# A helical minibinder on the surface of histone H2A

The surface covered by the binder lies mostly on helices near the C-terminal end of the target, a histone H2A from Alveolata. It mixes exposed leucines and a tyrosine with charged side chains, most of them basic. The 75-residue binder lays its second and third helices across this patch.

Target sequence: MSGKGKGGRGKAGKKTGTGAKSRSAKAGLQFPVGRIARYLKKGRYAKRVGSGAPVYLAAVLEYLVAEILELAGNAARDHKKTRIIPRHIQLAVRNDEELNKFLAGVTLASGGVLPNIHTTLLPKKSKGKSFTASQEISARKETFNSYIFKVLKQVHPKTGISKKSMMIMNSLVSDTFDRIVSEAGRLCKYSNKGTLSSREIQTAIRLVLPGELAKHAVSEGTKAVTKFTSA

Starting binder sequence: DSSKIREFRQLIEMLKKIEEKLRKKGNPEDLRIAERYIRRLEELGASDQDGSDFKDIVELAKILIRFFQAMAEDQ

Backbone model:
């Protein structure tokens, strides 16, 4: 303690108490590596989760969000709007050949939810509920809002996003997470190590995403893991 | 390049042989996964317009052979 010159107890609560650099910061990412690691573990996709897997996946999700928000922001500006609304996301996805293909089964209606589960999604009989990362995200009411917003400001600094558009983006992140990680879990199922590593995430990306999206996502995931491990 | 195209074709044929073993074992989920992965590889091979990623596609096929072998042995 050096109490001298410290006469400002108003300094209490100034700084956040975190002294350690986050895994996201080490990887150069906006998306939350720690939260994604928690979801991977709770989803029980594999016995173990390698340290690179959540970094790789965070980078891929961030990349895909950035692609969608850049195109949606362009659509908003073309319509002389300063705020992304659900229509702009729909235009962005449906006018891009690869995003349209990747998200063909996803509804981009103004509600932001998957419509085919509205009536059957009342899990009243969910006693033996399965542990998918998508279900964990929904049950906890956690969102990716702040991370999505940070990415939006990187690609379109002066463009806002409506509440309904943010709900759609969250649904896209959750759906994409589940599709990639379910695939990676299948790739691990017959492995004697049982570790979900960045290798399985990369293989899943190549199997799930269309060609050019897959190439760029692999590049972003690889770059993030390299930066993380050399930090 | 033509040698790598032949290698890729050989790897696809190997995957299809393992797929037949999975068909005989009768696990419909494993068979659907195998069919989807082979179809995806064939798409990637066909869409490689400039051949620039052919090494990566062959690497993916080799990974999937190991996965198919493990899946068939577990059955």
């Amino acid at each position: 303690m050096s109490g001298k010159g410290k006469g400002g107890r108003g300094k209490a609560g100034k700084k956040t108490g975190t002294g350690a650099k986050s895994r996201s910061a080490k990887a150069g990412l906006q998306f939350p590596v720690g939260r994604i690691a928690r979801y991977l573990k709770k989803g029980r996709y594999a016995k173990r989760v390698g340290s690179g897997a959540p970094v790789y996946l965070a980078a891929v999700l961030e990349y895909l969000v950035a692609e969608i928000l850049e195109l949606a922001g362009n659509a908003a500006r073309d319509h002389k709007k300063t705020r992304i609304i659900p229509r702009h996301i729909q235009l962005a996805v449906r006018n891009d050949e690869e995003l349209n293909k990747f998200l063909a089964g996803v509804t981009l209606a103004s509600g932001g939810v998957l419509p085919n589960i509205h009536t059957t999604l009342l899990p009243k009989k969910s006693k033996g509920k399965s542990f998918t990362a998508s279900q964990e995200i929904s049950a906890r009411k956690e969102t990716f809002n702040s991370y999505i917003f940070k990415v939006l400001k990187q690609v379109h600094p002066k463009t806002g996003i409506s509440k309904k558009s943010m709900m759609i983006m969250n649904s896209l992140v959750s759906d994409t997470f589940d599709r990639i990680v379910s695939e990676a879990g299948r790739l691990c199922k017959y492995s004697n190590k049982g570790t979900l590593s960045s290798r399985e995430i990369q293989t899943a990306i190549r199997l799930v995403l269309p060609g050019e999206l897959a190439k760029h996502a692999v590049s972003e995931g690889t770059k993030a893991v390299t930066k993380f491990t050399s930090a | 390049d033509s040698s790598k195209i032949r290698e890729f074709r050989q790897l696809i044929e190997m995957l299809k042989k393992i797929e037949e073993k999975l068909r005989k074992k009768g696990n419909p989920e494993d068979l659907r996964i195998a069919e989807r992965y082979i179809r995806r590889l064939e798409e990637l091979g066909a869409s490689d317009q400039d051949g620039s990623d052919f090494k990566d596609i062959v690497e993916l096929a080799k990974i999937l052979i190991r996965f198919f072998q493990a899946m068939a042995e577990d059955q």

All structures and outcomes here come from computation, and no affinity has been measured. Each step makes a set of swaps in the running best and is compared with it. Residues numbered up to 75 belong to the binder, and those above 100 belong to the target.

## Helix 2 and the surface around target R186

Step 1 makes two swaps, I33->Q and D48->A, and is predicted to strengthen binding. Glutamine on helix 2 rests against target R186 as isoleucine did, and its polar tip may suit that charged neighbor better. Loop position 48 has no lasting contact in either form. Elsewhere, binder D30 gains a salt bridge to K189 and packs against Y190, while E43 loses its bridge to K101. Neither swap can be credited alone, and both enter the running best.

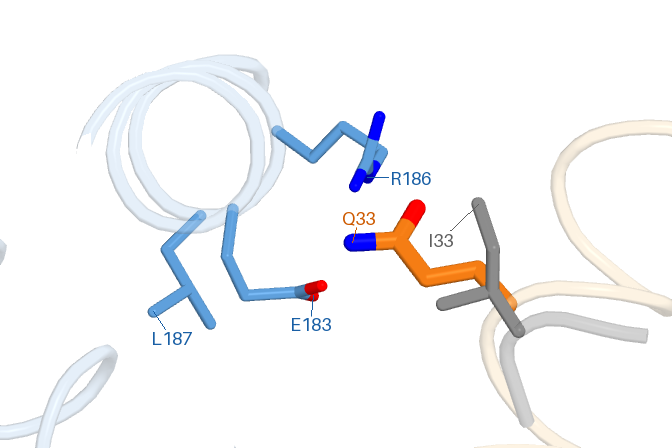
I33->Q beside target E183, R186 and L187, with the old side chain gray, the new one orange and the target's residues blue. Dashes in these pictures mark polar contacts in a single prediction; only those that persist from model to model count as bonds in the text.

Step 2 combines R36->L, Y37->W and D53->E, which are predicted to weaken binding. Leucine cannot replace the salt bridge from R36 to target E183. Tryptophan keeps the hydrogen bond to E183 and contacts L187, Y190 and L207. On helix 3, E53 loses the bridge to K215 yet stays near the like-charged E212. The lost charge pairs plausibly outweigh anything the larger ring offers.

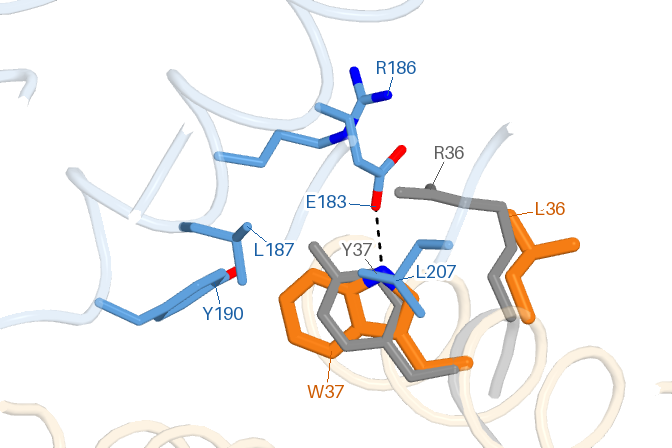
Y37->W and R36->L with target E183, R186, L187, Y190 and L207.

In step 3, R40->D, E59->D and A70->L are predicted to weaken binding sharply. The variant has no reliable placement on the target, so only the old contacts can guide us. R40 lies against L207 and donates hydrogen bonds to the backbone of L207 and L209, which a short, acidic aspartate could not reproduce. E59 forms a salt bridge with R206 that may need glutamate's reach. A70 only grazes Y190.

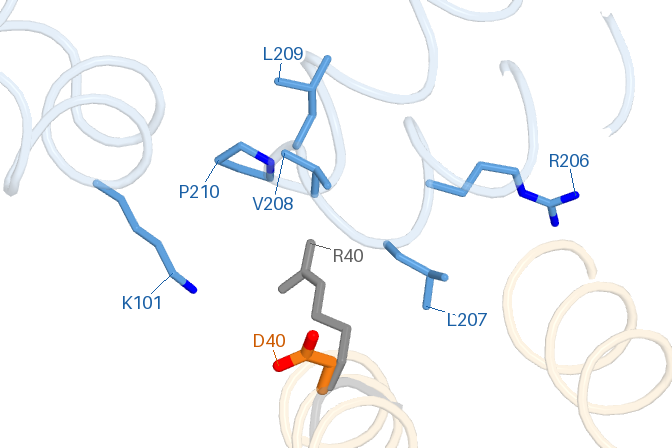
R40->D, laid onto the earlier design's pose, near target K101 and residues R206 to P210.

Step 4 tries Q33->L, A70->S and D74->P, leaving predicted binding about the same. Leucine still leans on target R186. Serine on helix 3 makes fuller contact with Y190, while proline in the following loop gives up contact with that ring. These edge positions seem tolerant, although small effects could cancel. The running best is retained.

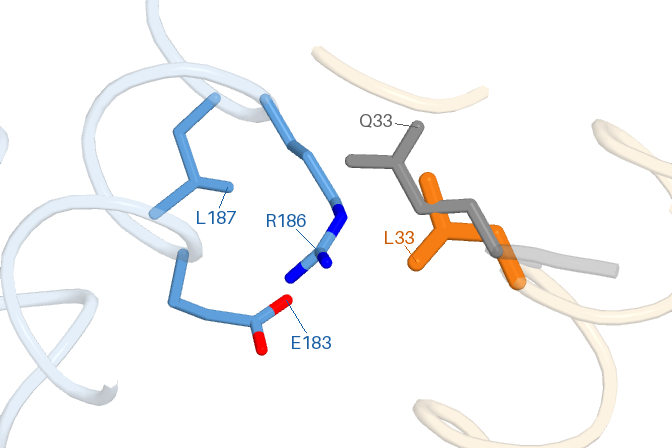
Q33->L next to target E183, R186 and L187.

## Helix 3 and target L187, Y190, R206 and L207

Step 5 pairs R36->I with L64->M and is predicted to weaken binding. Methionine on helix 3 keeps the contact with target L207, but isoleucine forfeits the bridge to E183. Binder Y37 also slips off L187, and F67 trades Y190 for S191. Losing the charge at 36 is a likely cause shared with step 2, though never tested alone.

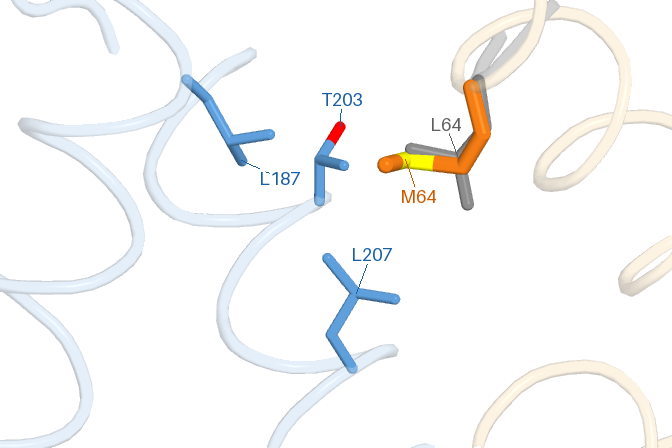
L64->M among target L187, T203 and L207.

With D56->N and E59->K, step 6 is predicted to weaken binding greatly. Position 56 loses a backbone hydrogen bond to target R206, and lysine at 59 replaces a salt bridge to the same arginine with a like-charge encounter. Removing two acids beside a basic residue probably makes this stretch of helix 3 a poorer partner.

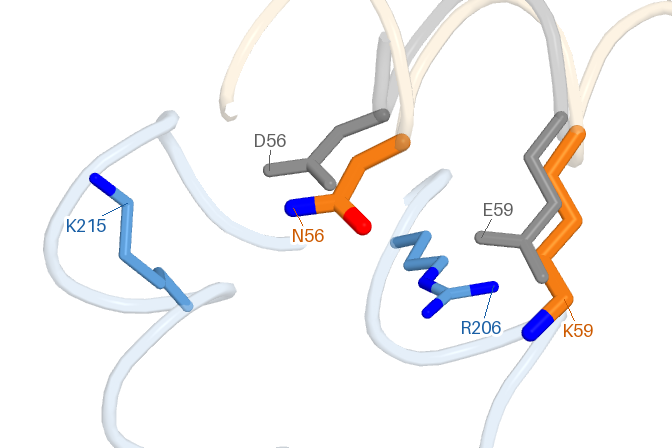
D56->N and E59->K near target R206 and K215.

Step 7 introduces F67->L and D74->R. Together they are predicted to weaken binding severely, and no dependable pose emerges. In the running best, F67 covers target L187 and Y190, and D74 also rests on Y190. The swaps shrink one contact residue and reverse the other's charge, but without a pose we cannot tell what goes wrong.

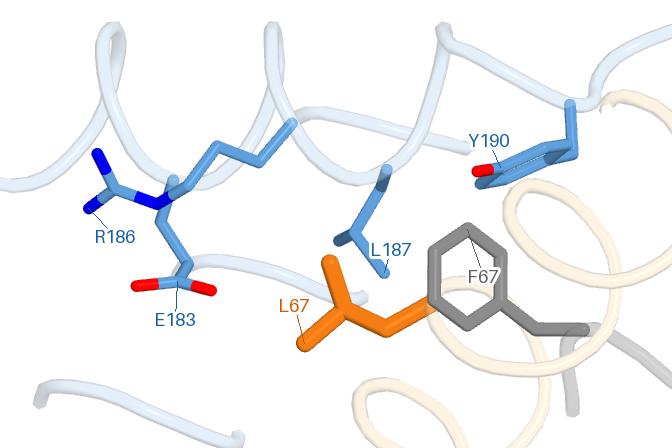
F67->L, overlaid on the earlier design's pose, with target E183, R186, L187 and Y190.

The swaps of step 8, Q33->W, D56->W and I63->T, are predicted to weaken binding. W33 stays against target R186. W56 spreads over R206, A214, K215 and V218, though the backbone hydrogen bond disappears. T63 brushes only T203, where isoleucine also brushed R206. Since packing increases, the contacts do not readily explain the result, and any of the three could be responsible.

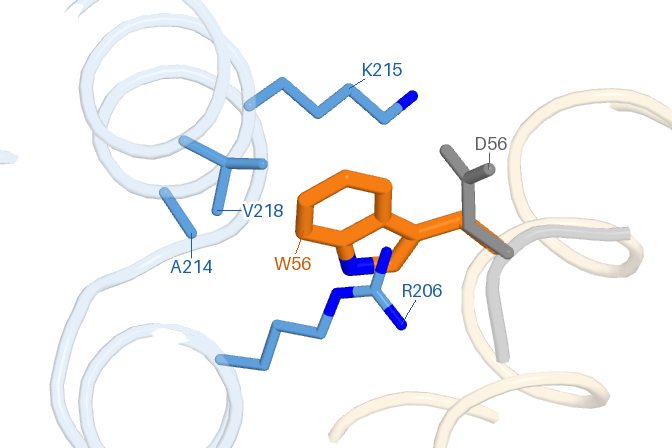
D56->W against target R206, A214, K215 and V218.

Step 9 brings R36->K, R40->L and A70->P, with a large predicted weakening of binding. No trustworthy pose is found. Lysine preserves the charge that faces target E183, but leucine has no side-chain donors for the backbone of L207 and L209. Proline may also disrupt the end of helix 3, so R40 is only one suspect.

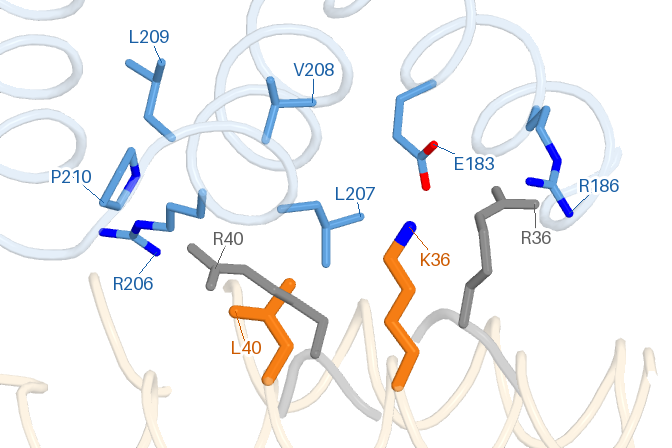
R40->L and R36->K with target E183, R186 and residues R206 to P210.

In step 10, L44->E, F67->V and D74->E are predicted to weaken binding by a wide margin. Position 44 on helix 2 barely reaches target R206 in either form. Valine keeps contact with Y190 but loses L187, as does binder Y37, and E74 leaves Y190. Valine may be too short to cover the hydrophobic patch, and it is also a poor helix former.

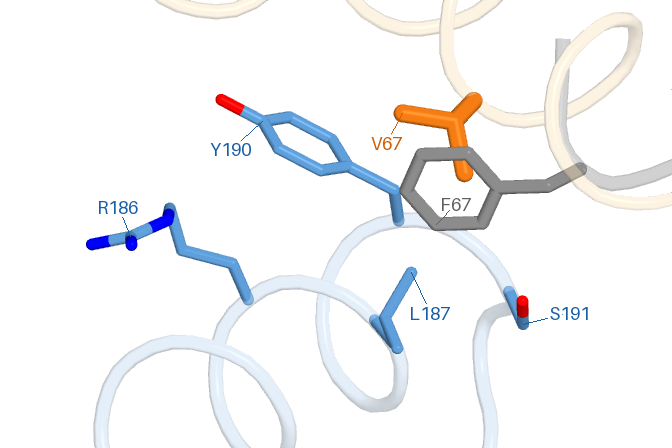
F67->V facing target R186, L187, Y190 and S191.

Step 11 tests I63->V, L64->F and D74->N, and binding is predicted to weaken considerably. V63 loses its light touch on target T203 and R206, while F64 contacts L207 just as leucine did. N74 leaves Y190, and binder D30 loses its polar links to K189 and Y190. The bulkier ring may shift the helices without covering anything new, but its effect is not isolated.

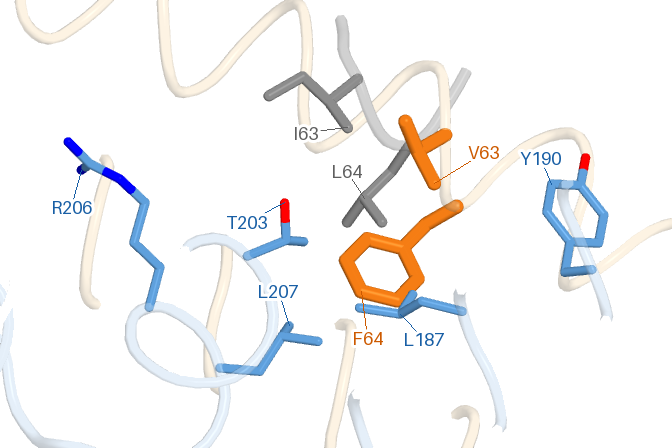
L64->F and I63->V near target L187, Y190, T203, R206 and L207.

For step 12 the swaps are E59->T and I63->L, predicted to weaken binding steeply. The model cannot place this variant with confidence. Position 63 had only glancing contacts and receives a similar side chain, whereas threonine cannot form the salt bridge from 59 to target R206. That bridge is the more likely loss, consistent with steps 3 and 6.

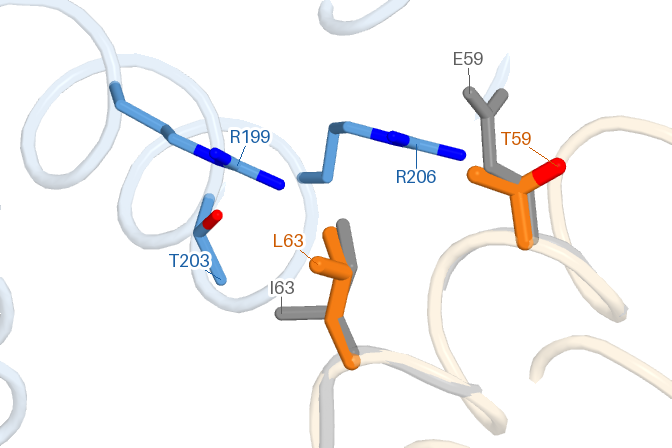
I63->L and E59->T, set on the earlier design's pose, with target R199, T203 and R206.

Step 13 applies Y37->V, E59->D and F67->Y, which are predicted to weaken binding drastically. Again the pose is uncertain. Valine removes both the hydroxyl that bonds to target E183 and the ring that covers L187 and L207. Aspartate shortens the acid facing R206, and tyrosine adds a polar group near L187. Each could contribute.

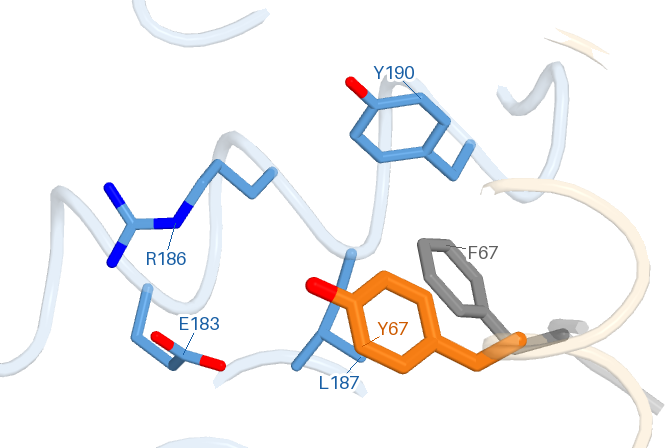
F67->Y beside target E183, R186, L187 and Y190.

## The flanks at target V218 and K101

Step 14 joins D56->F to R66->E and is predicted to strengthen binding. Phenylalanine lies across target A214, V218 and the side chains of R206 and K215, whose long carbon stems offer nonpolar surface. Unlike W56 in step 8, it also keeps the backbone hydrogen bond to R206. Farther along helix 3, E66 forms a salt bridge with R199, where arginine had no steady partner.

Binder S52, L60 and I63 gain contacts with K215, L207 and T203, respectively, while Q33, L64 and D74 lose theirs. Better packing and charge matching may both help, and the two swaps are carried forward together.

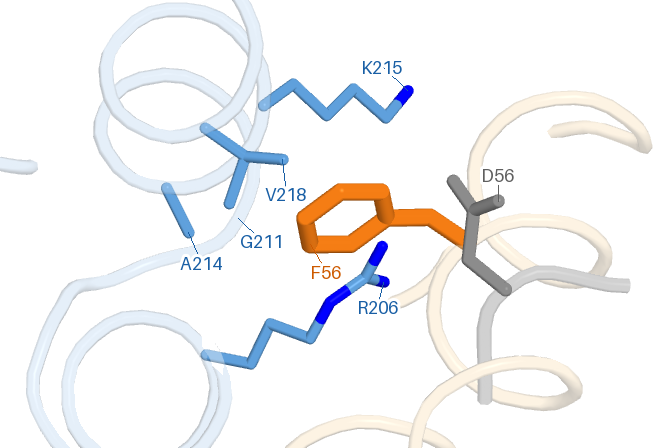
D56->F with target R206, G211, A214, K215 and V218.

Step 15 adds S47->D, F67->L and D74->R, and these are predicted to strengthen binding. At the end of helix 2, aspartate turns a faint contact with target K101 into a salt bridge. L67 retains L187 and Y190 while exchanging R199 for S191. R74 settles against Y190, which also engages binder E29, Q33 and Y37 as D30 withdraws. This variant becomes the running best.

The same swaps at 67 and 74 fared very badly in step 7. Here they are accompanied by D47, F56 and E66, which may hold the binder well enough to let it rearrange around Y190. A swap's effect can depend on the rest of the sequence.

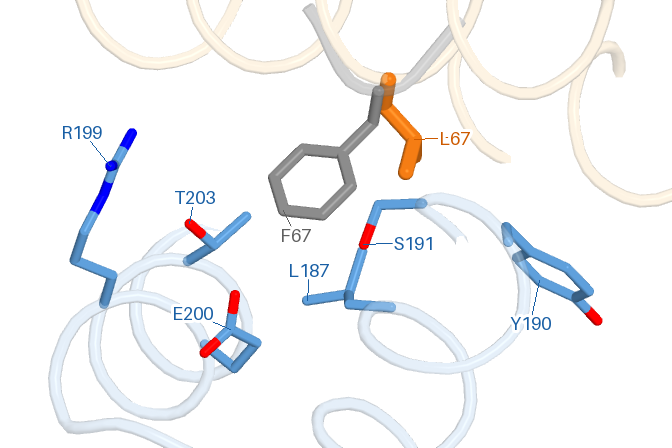
F67->L amid target L187, Y190, S191, R199, E200 and T203.

## The binder's body and the edge at target T203

Step 16 makes the swaps Q10->R and F68->M, predicted to weaken binding markedly. The variant lacks a credible pose, although neither Q10 on helix 1 nor F68 on helix 3 had a steady target contact. The interface contacts give no explanation. One possibility is that F68 supports the binder's own fold.

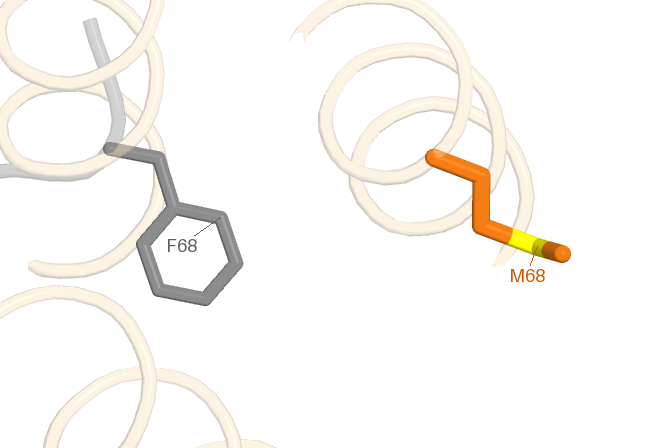
F68->M, laid onto the earlier design's pose, with no target residue close enough to be drawn.

In step 17, F8->L and I63->R leave predicted binding essentially unchanged. Position 8 on helix 1 stays clear of the target. R63 keeps contact with target T203 and adds a hydrogen bond to it, but also presses against the like-charged R199. Binder E66 regains its bridge to R199. Gains and repulsion may balance, and the running best stands.

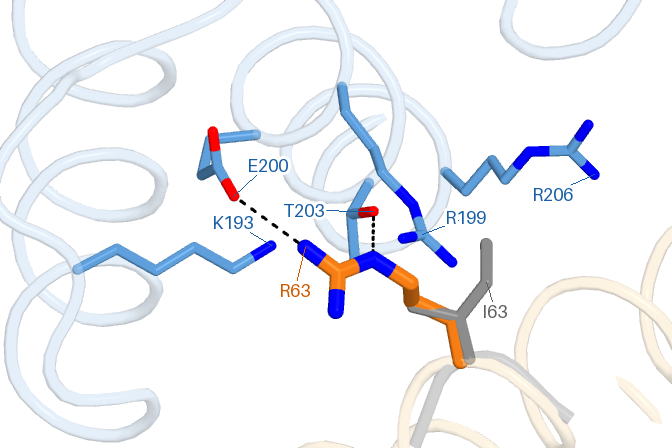
I63->R near target K193, R199, E200, T203 and R206.

## What this surface asks of a binder

The best design overall comes from step 15 and carries I33->Q, S47->D, D48->A, D56->F, R66->E, F67->L and D74->R. Its modelled interface is confident, and it is predicted to bind far more strongly than the starting design.

Final binder sequence: DSSKIREFRQLIEMLKKIEEKLRKKGNPEDLRQAERYIRRLEELGADAQDGSDFKFIVELAKILIELFQAMAERQ

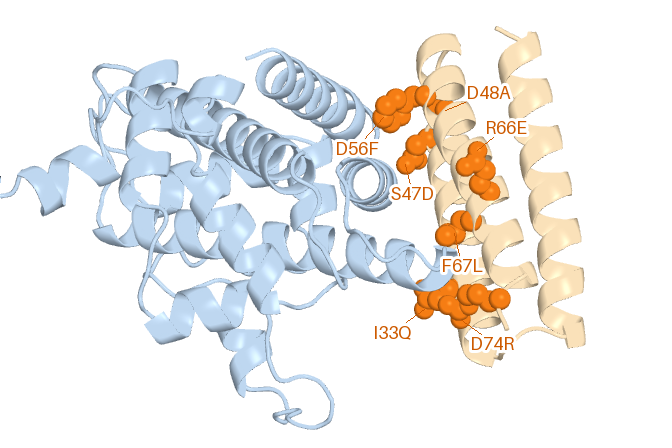
The whole final complex, with the target pale blue, the binder pale orange and the side chains that differ from the start as orange spheres.

The predictions favor a hydrophobic center, with binder Y37 and L60 on target L207, and leucine or phenylalanine at 67, depending on context, over L187 and Y190. Phenylalanine at 56 extends the packing to A214 and V218, while Q33, M71 and R74 surround Y190.

Around that center they favor well-placed polar partners: R36 and the Y37 hydroxyl for target E183, R40 for the backbone of L207 and L209, and glutamate at 59 for R206. Acids at 29, 47 and 53 meet K189, K101 and K215. Positions 33 and 63 appear to accept more varied chemistry.

The predictions argue against replacing R36, R40 or E59, shrinking 37 or 67 to valine, substituting L64, or assuming that positions away from the interface are free to change. Because every step changed several residues, these preferences are inferences from combinations, best supported where the pattern repeats, as at 36, 40 and 59.